# A nanobody against a bacterial acyl-CoA dehydrogenase family protein

The target, a bacterial acyl-CoA dehydrogenase family protein or one domain of it: MLPVPKNDLETYQQIQTMARKFADEVIRPVAEKLDHDESFPSDIYQKMGELGLFGITVPDTLGGVGLDSYAYAIVMEELSRGYASIADQCGLVELIGTLLTRYGTPEQQRSWIPEVVSARKKVAYCI

The starting nanobody, numbered sequentially along the chain: QVQLVESGGGLVQAGGSLRLSCAASESILSFFTMGWFRQAPGPEREFVATISAIGRTTYYRNSVKGRFTISRDNAKNTVYLQMNNMKPEDTAVYYCAAVPFLRGFSPDSYVYWGQGTQVTVSS

Here is the predicted structure of the unmutated complex.
Amino acid sequence: MLPVPKNDLETYQQIQTMARKFADEVIRPVAEKLDHDESFPSDIYQKMGELGLFGITVPDTLGGVGLDSYAYAIVMEELSRGYASIADQCGLVELIGTLLTRYGTPEQQRSWIPEVVSARKKVAYCI
Amino acid sequence: QVQLVESGGGLVQAGGSLRLSCAASESILSFFTMGWFRQAPGPEREFVATISAIGRTTYYRNSVKGRFTISRDNAKNTVYLQMNNMKPEDTAVYYCAAVPFLRGFSPDSYVYWGQGTQVTVSS
Repeated sequence: MLPVPKNDLETYQQIQTMARKFADEVIRPVAEKLDHDESFPSDIYQKMGELGLFGITVPDTLGGVGLDSYAYAIVMEELSRGYASIADQCGLVELIGTLLTRYGTPEQQRSWIPEVVSARKKVAYCI
Repeated sequence: QVQLVESGGGLVQAGGSLRLSCAASESILSFFTMGWFRQAPGPEREFVATISAIGRTTYYRNSVKGRFTISRDNAKNTVYLQMNNMKPEDTAVYYCAAVPFLRGFSPDSYVYWGQGTQVTVSS
């Protein structure tokens, strides 16, 4: 594992800077197309999974990012500046990850959490 | 889906300099913390240097501090390791590694690795 600062003020500032950069550089350039398509573009969904934007507060022992609610709030605020539907998707995956963490059986957790946080499975209206 | 390719390795005399490059296949490299690792004969890869995604924070292994400099050029999607005043103990295969910015705070973070480039320092 590379040495990276943990949850402190500098770390939260770095999270904000990078989430804002993603919103500005990846999301906003395609926001007009997203309005027309009514669907979440698959490449952005996959990038979000690769960058750890799904399952931010889900424990890393279950396949999540393992950060705190303050980090999640920062990410949600910055993604919303790019396009609200993408922030909504981040929140939906976070909710489902949290429900599986709190209420899922070990088998449900093993079967679902890695798939949804990595974006190998898309989350929609199935729960 | 991030692919990393190292270059710039080779043979150098003790006290000499060498510059390694790590080119990435995706333009999103600026969302990754980047690092250099090395492996001498033996099973363990050892940390050498890391640079944050925004490029403002660097960390170095103590034995290379002051001799090696990590940098990044996000426009070229490339990370560099400038190695000065090289010593025979720097001989190793050098690997470029990437970890997603948010995943870099987790012990079980994803890491993308290059194939490695050989660096040999003769005395």

All structures and binding effects here were computed rather than measured, and may be mistaken.

## CDR1, CDR3 and the surface around target M18

The first mutant combined S to I at position 30, I to F at position 54 and F to N at position 105, and was predicted to disfavor binding. In the starting template, S30 in CDR1 and I54 in CDR2 only grazed the helix around target M18, while F105 in CDR3 lay against target P5, T11, I15 and L67. The mutant could not be placed reliably. Losing that hydrophobic ring may have mattered, but the changes could not be separated.

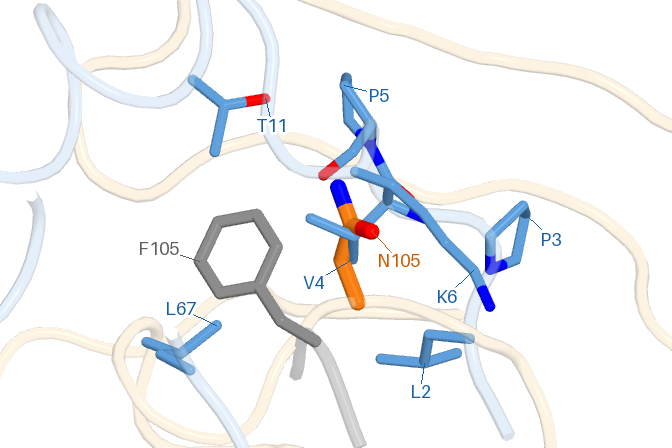
F to N at position 105, laid onto the template's pose near target P5, T11 and L67, with the old side chain gray, the new orange and target residues blue. These views use one predicted model apiece and draw its polar contacts as dashes; the discussion ignores those that don't recur across predictions.

The expected effect of S to R at position 30 on affinity was detrimental. The serine had brushed target M18 and K21, and with arginine no dependable pose emerged. The contacts did not explain why.

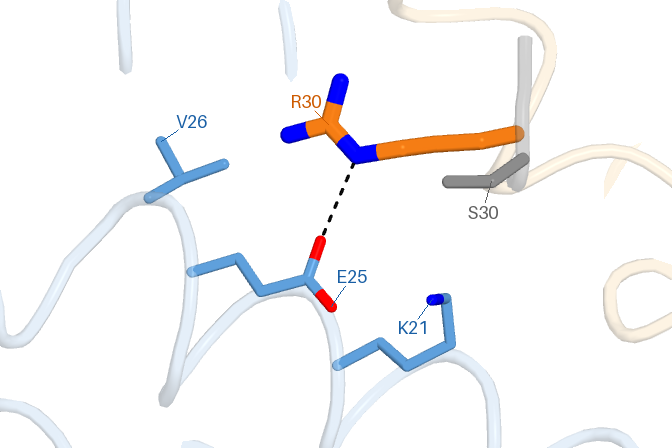
S to R at position 30, with target K21, E25 and V26.

For F to I at position 31, the prediction was much weaker binding than the template's. This CDR1 ring had rested on target M18, K21, F22, V26 and L51, and the mutant found no convincing placement. A shorter, branched side chain probably could not cover so broad a patch, despite being hydrophobic.

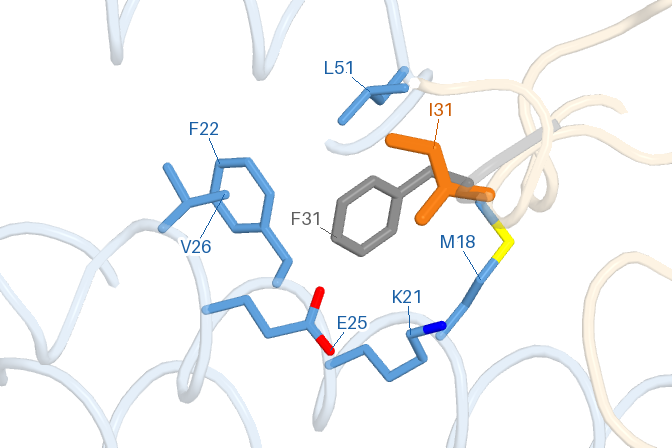
F to I at position 31, with target M18, K21, F22, V26 and L51.

With R to P at position 103, the modelled interaction was strongly disfavored. The CDR3 arginine had lain against target G52, and the mutant's pose was uncertain. Proline removes both a long side chain and a backbone NH, and either loss could have hurt.

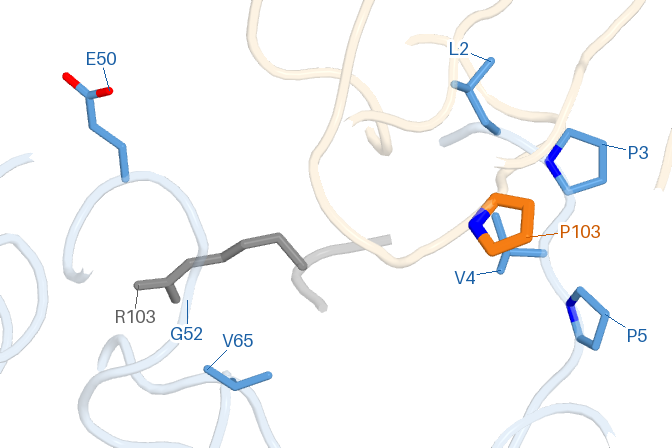
R to P at position 103, laid onto the template's pose near target E50, G52 and V65.

## The helices bearing target K21 and E50

Honestly, F to Y at position 32 looked like an improvement in predicted binding. This CDR1 ring kept its contact with target L51 and gained a hydrogen bond to target E50, as suits a hydroxyl at the polar edge of a hydrophobic patch. Binder R103 and Y112 also engaged E50, and binder L102 reached target V65, although F105 left target L67. This mutant became the template.

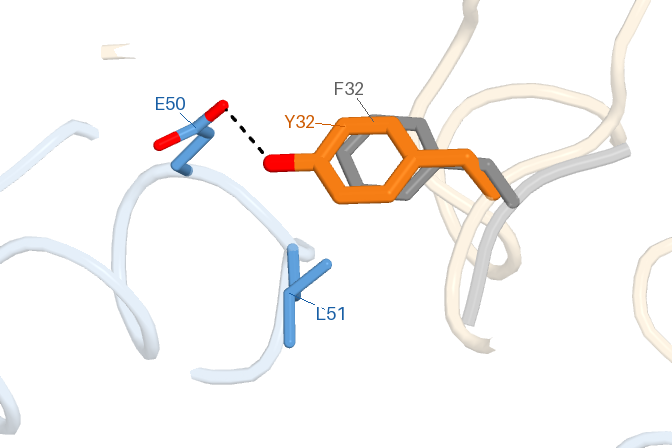
F to Y at position 32, with target E50 and L51.

Together, I to D at position 28, P to K at position 100, P to N at position 107 and Y to L at position 112 were computed to disfavor binding. In CDR1, D28 traded contact with target K47 for a salt bridge to target K21, but sat near the like charge of target E25. In CDR3, K100 kept target E50 but lost L51, N107 let go of target D60, and L112 lost the tyrosine's hydrogen bond and packing with E50. The new salt bridge apparently did not repay those losses.

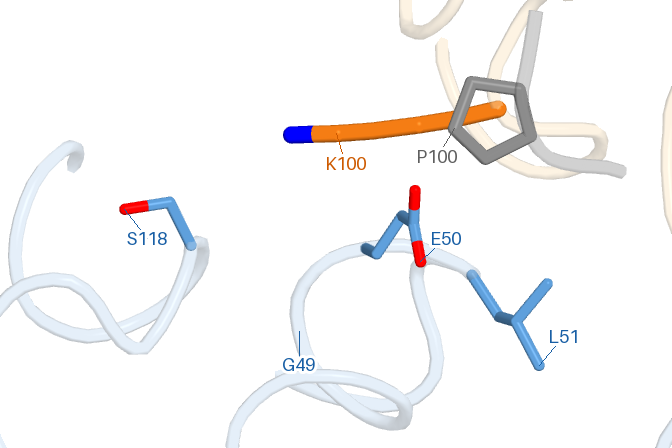
P to K at position 100, with target G49, E50 and L51.

The predicted effect of F to Y at position 31 with G to P at position 104 was beneficial. Y31 kept most of the old aromatic footprint, missing target V26, while P104 in CDR3 only skimmed target P3, V4 and P5. The pose shifted: CDR2 gained hydrogen bonds from S52 to target E10 and from the A53 backbone to target Q14, while binder I28 left target K47 and Y32 left target L51. Proline may have stiffened the loop, but neither change was tested alone. Both were carried forward.

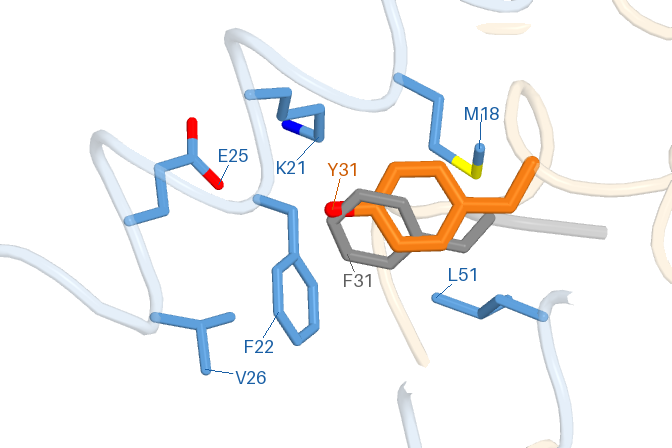
F to Y at position 31, with target M18, K21, F22 and L51.

## Contacts across the three loops

For S to V at position 52, R to I at position 56, R to G at position 103 and Y to I at position 112, the computed verdict was greatly weakened binding. In the template these residues had hydrogen-bonded to target E10, Q13, the G49 backbone and E50, respectively. None of the new side chains could form such bonds, which may explain why no reliable complex emerged.

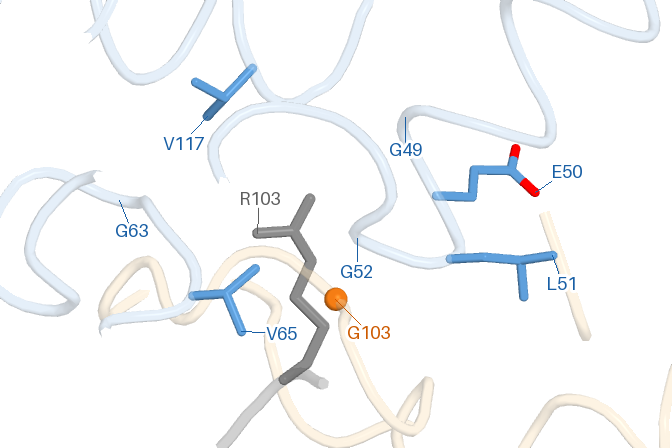
R to G at position 103, with target G49, E50, L51 and G52.

Under Y to R at position 31, Y to F at position 32, P to R at position 100 and Y to V at position 110, the interaction was expected to suffer badly. Y31 had covered the patch around target M18 and F22, Y32 had hydrogen-bonded to target K47, and P100 and Y110 in CDR3 had leaned on target E50. The mutant had no trustworthy pose. A charge on the hydrophobic patch was one plausible cause among several.

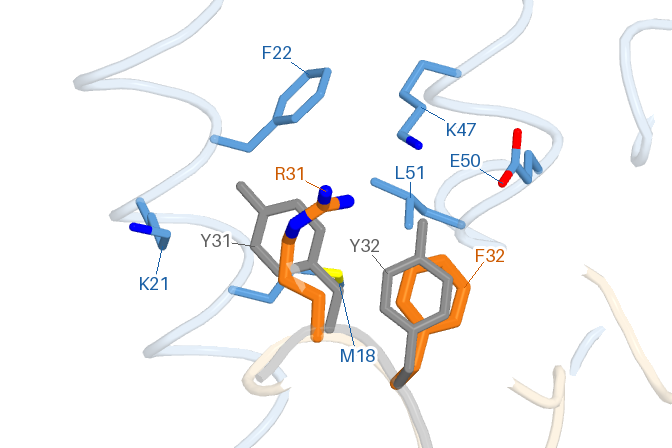
Y to R at position 31 and Y to F at position 32, laid onto the template's pose near target M18, F22, K47 and E50.

The mutant with Y to L at position 31, Y to Q at position 32, I to S at position 54 and L to Y at position 102 looked like a long step backward in the predictions. It removed both CDR1 tyrosines, shrank a CDR2 side chain lying on target E10 and Q14, and enlarged the CDR3 leucine seated against target I15, G52 and V65. Its placement was unresolved, although the result was consistent with position 31 needing a ring.

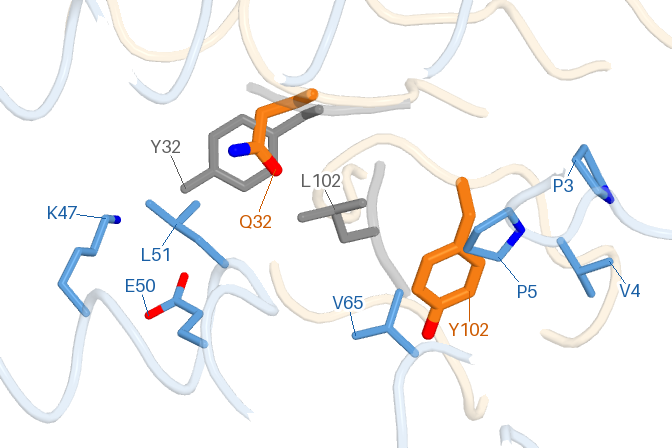
L to Y at position 102 and Y to Q at position 32, laid onto the template's pose near target K47, E50, L51 and V65.

## Around target E25, D60 and G52

The combination of S to K at position 30, P to G at position 100 and F to R at position 105 was predicted to favor binding. Where serine had grazed target K21, K30 formed a salt bridge with target E25. G100 gave up most of the proline's contact with target E50 and L51, and R105 lost the packing and backbone hydrogen bond with target P3. In the shifted pose, binder Y31 hydrogen-bonded to E25 and regained V26, and Y32 returned to L51, while CDR2 lost the S52 and A53 bonds. Since arginine alone at position 30 had fared worse on the starting template, positive charge there was no general explanation. All three changes were kept.

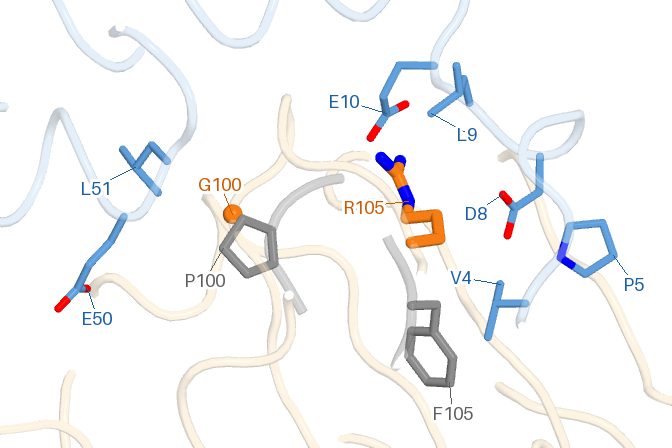
F to R at position 105 and P to G at position 100, with target V4, P5, E50 and L51.

The modelled effect on affinity of S to R at position 106, D to E at position 108, S to N at position 109 and V to S at position 111 was beneficial. None of these CDR3 positions had held a lasting contact in the template. Now R106 formed a salt bridge with target D60 and S111 met target E50, which binder R103 released, while E108 and N109 stayed unengaged. The charge pair was the likeliest contributor, though it was not isolated. This became the template.

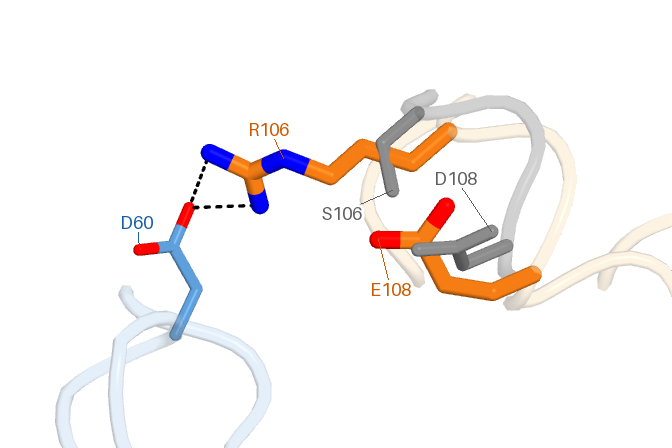
S to R at position 106 and D to E at position 108, with target D60.

For Y to F at position 31 with R to E at position 103, predicted binding fell far below the template's. F31 still covered the hydrophobic patch but lost the hydrogen bond to target E25. E103 abandoned target L51 and G52, and the pose shifted, rearranging binder F101 and pulling L102 off target I15. Phenylalanine had served at position 31 before, so I suspected the glutamate, an awkward neighbor for target E50.

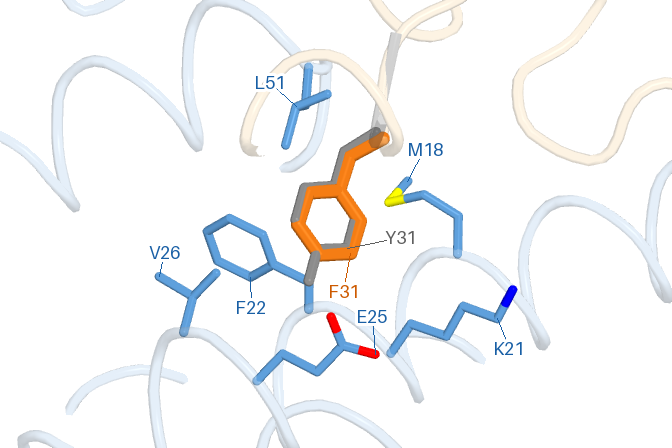
Y to F at position 31, with target M18, F22, E25 and L51.

With S to R at position 52 and F to S at position 101, the computed interaction was heavily disfavored. F101 in CDR3 had nestled against target M18, A19 and L51, whereas serine merely brushed target E50 and G52. The pose moved, and R52 bonded to the backbone of target V65 in place of the serine's partner, Q14. Binder T57 also lost Q14. Emptying a hydrophobic site and crowding CDR2 could both have contributed.

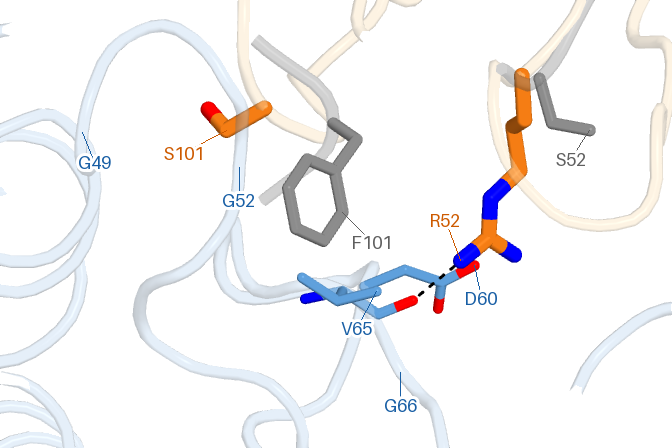
F to S at position 101 and S to R at position 52, with the old binder laid onto the new pose near target G52, D60 and V65.

## The ends of CDR3 and target E50

Frankly, G to H at position 100 with Y to N at position 112 looked like a major setback for predicted binding. G100 had made a backbone-to-backbone hydrogen bond with target E50, and Y112 had both bonded to and lain against that glutamate. The mutant yielded no credible pose, leaving either change open to suspicion.

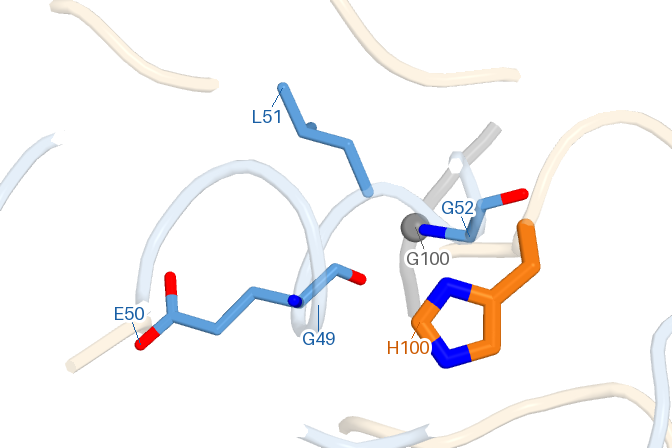
G to H at position 100, with target G49, E50, L51 and G52.

On its own, Y to N at position 112 was predicted to disfavor binding strongly. Asparagine hardly reached target E50, and across the interface CDR2 lost its hydrogen bonds to target Q14 and its A53 contact with target M18. The tyrosine's length and ring therefore seemed to steady the whole pose. This change sufficed for a large loss, so the histidine's role in the previous mutant stayed unknown.

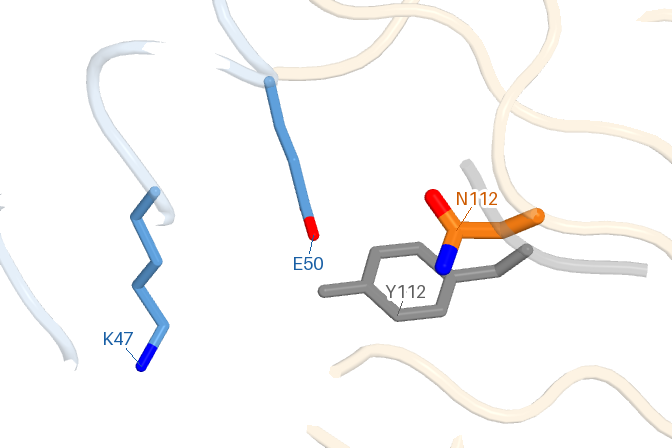
Y to N at position 112, with target K47 and E50.

The expected effect of I to P at position 28, T to K at position 57 and Y to R at position 112 was sharply detrimental. P28 lost target K47, and K57 in CDR2 lost the threonine's hydrogen bond to target Q14. R112 did form a salt bridge with target E50, but CDR2 again loosened from the helix bearing target Q14, T17 and M18. Pairing with the glutamate was apparently not enough to offset the losses.

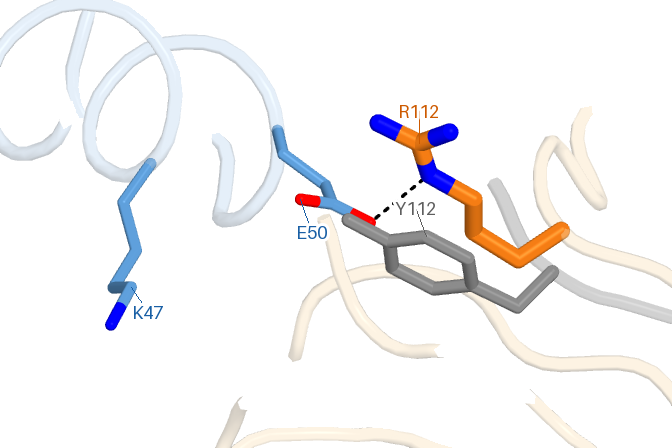
Y to R at position 112, with target K47 and E50.

## What this target wants from a binder

The best design was the template that introduced R106. It had a confidently modelled interface and was predicted to bind far better than the starting nanobody.

Its sequence: QVQLVESGGGLVQAGGSLRLSCAASESILKYYTMGWFRQAPGPEREFVATISAIGRTTYYRNSVKGRFTISRDNAKNTVYLQMNNMKPEDTAVYYCAAVGFLRPRRPENYSYWGQGTQVTVSS

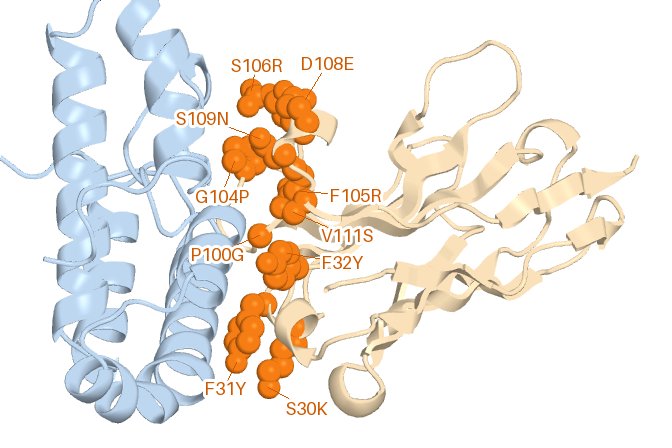
The final complex, with the target pale blue, the binder pale orange and side chains that differ from the start as orange spheres.

The predictions favored a hydrophobic center: an aromatic ring at binder position 31 over target M18, F22, V26 and L51, F101 against target M18, A19 and L51, and L102 among target I15, L53, I56, L67 and V75. Around it they favored tyrosines at binder positions 32 and 112 bonding to target E50, small hydroxyl side chains at 52 and 57 facing target Q14, and arginine at 103 beside target G52. Binder K30 and R106 paired with target E25 and D60, although they, like Y31, G100 and P104, arrived only alongside other changes.

The predictions argued most directly against isoleucine at binder position 31, proline at 103, asparagine at 112 and, on the starting template, arginine at 30. Combined changes also cautioned against shrinking F101, putting bulky side chains at 100 or an acid at 103, and giving up established packing and hydrogen bonds for a new salt bridge.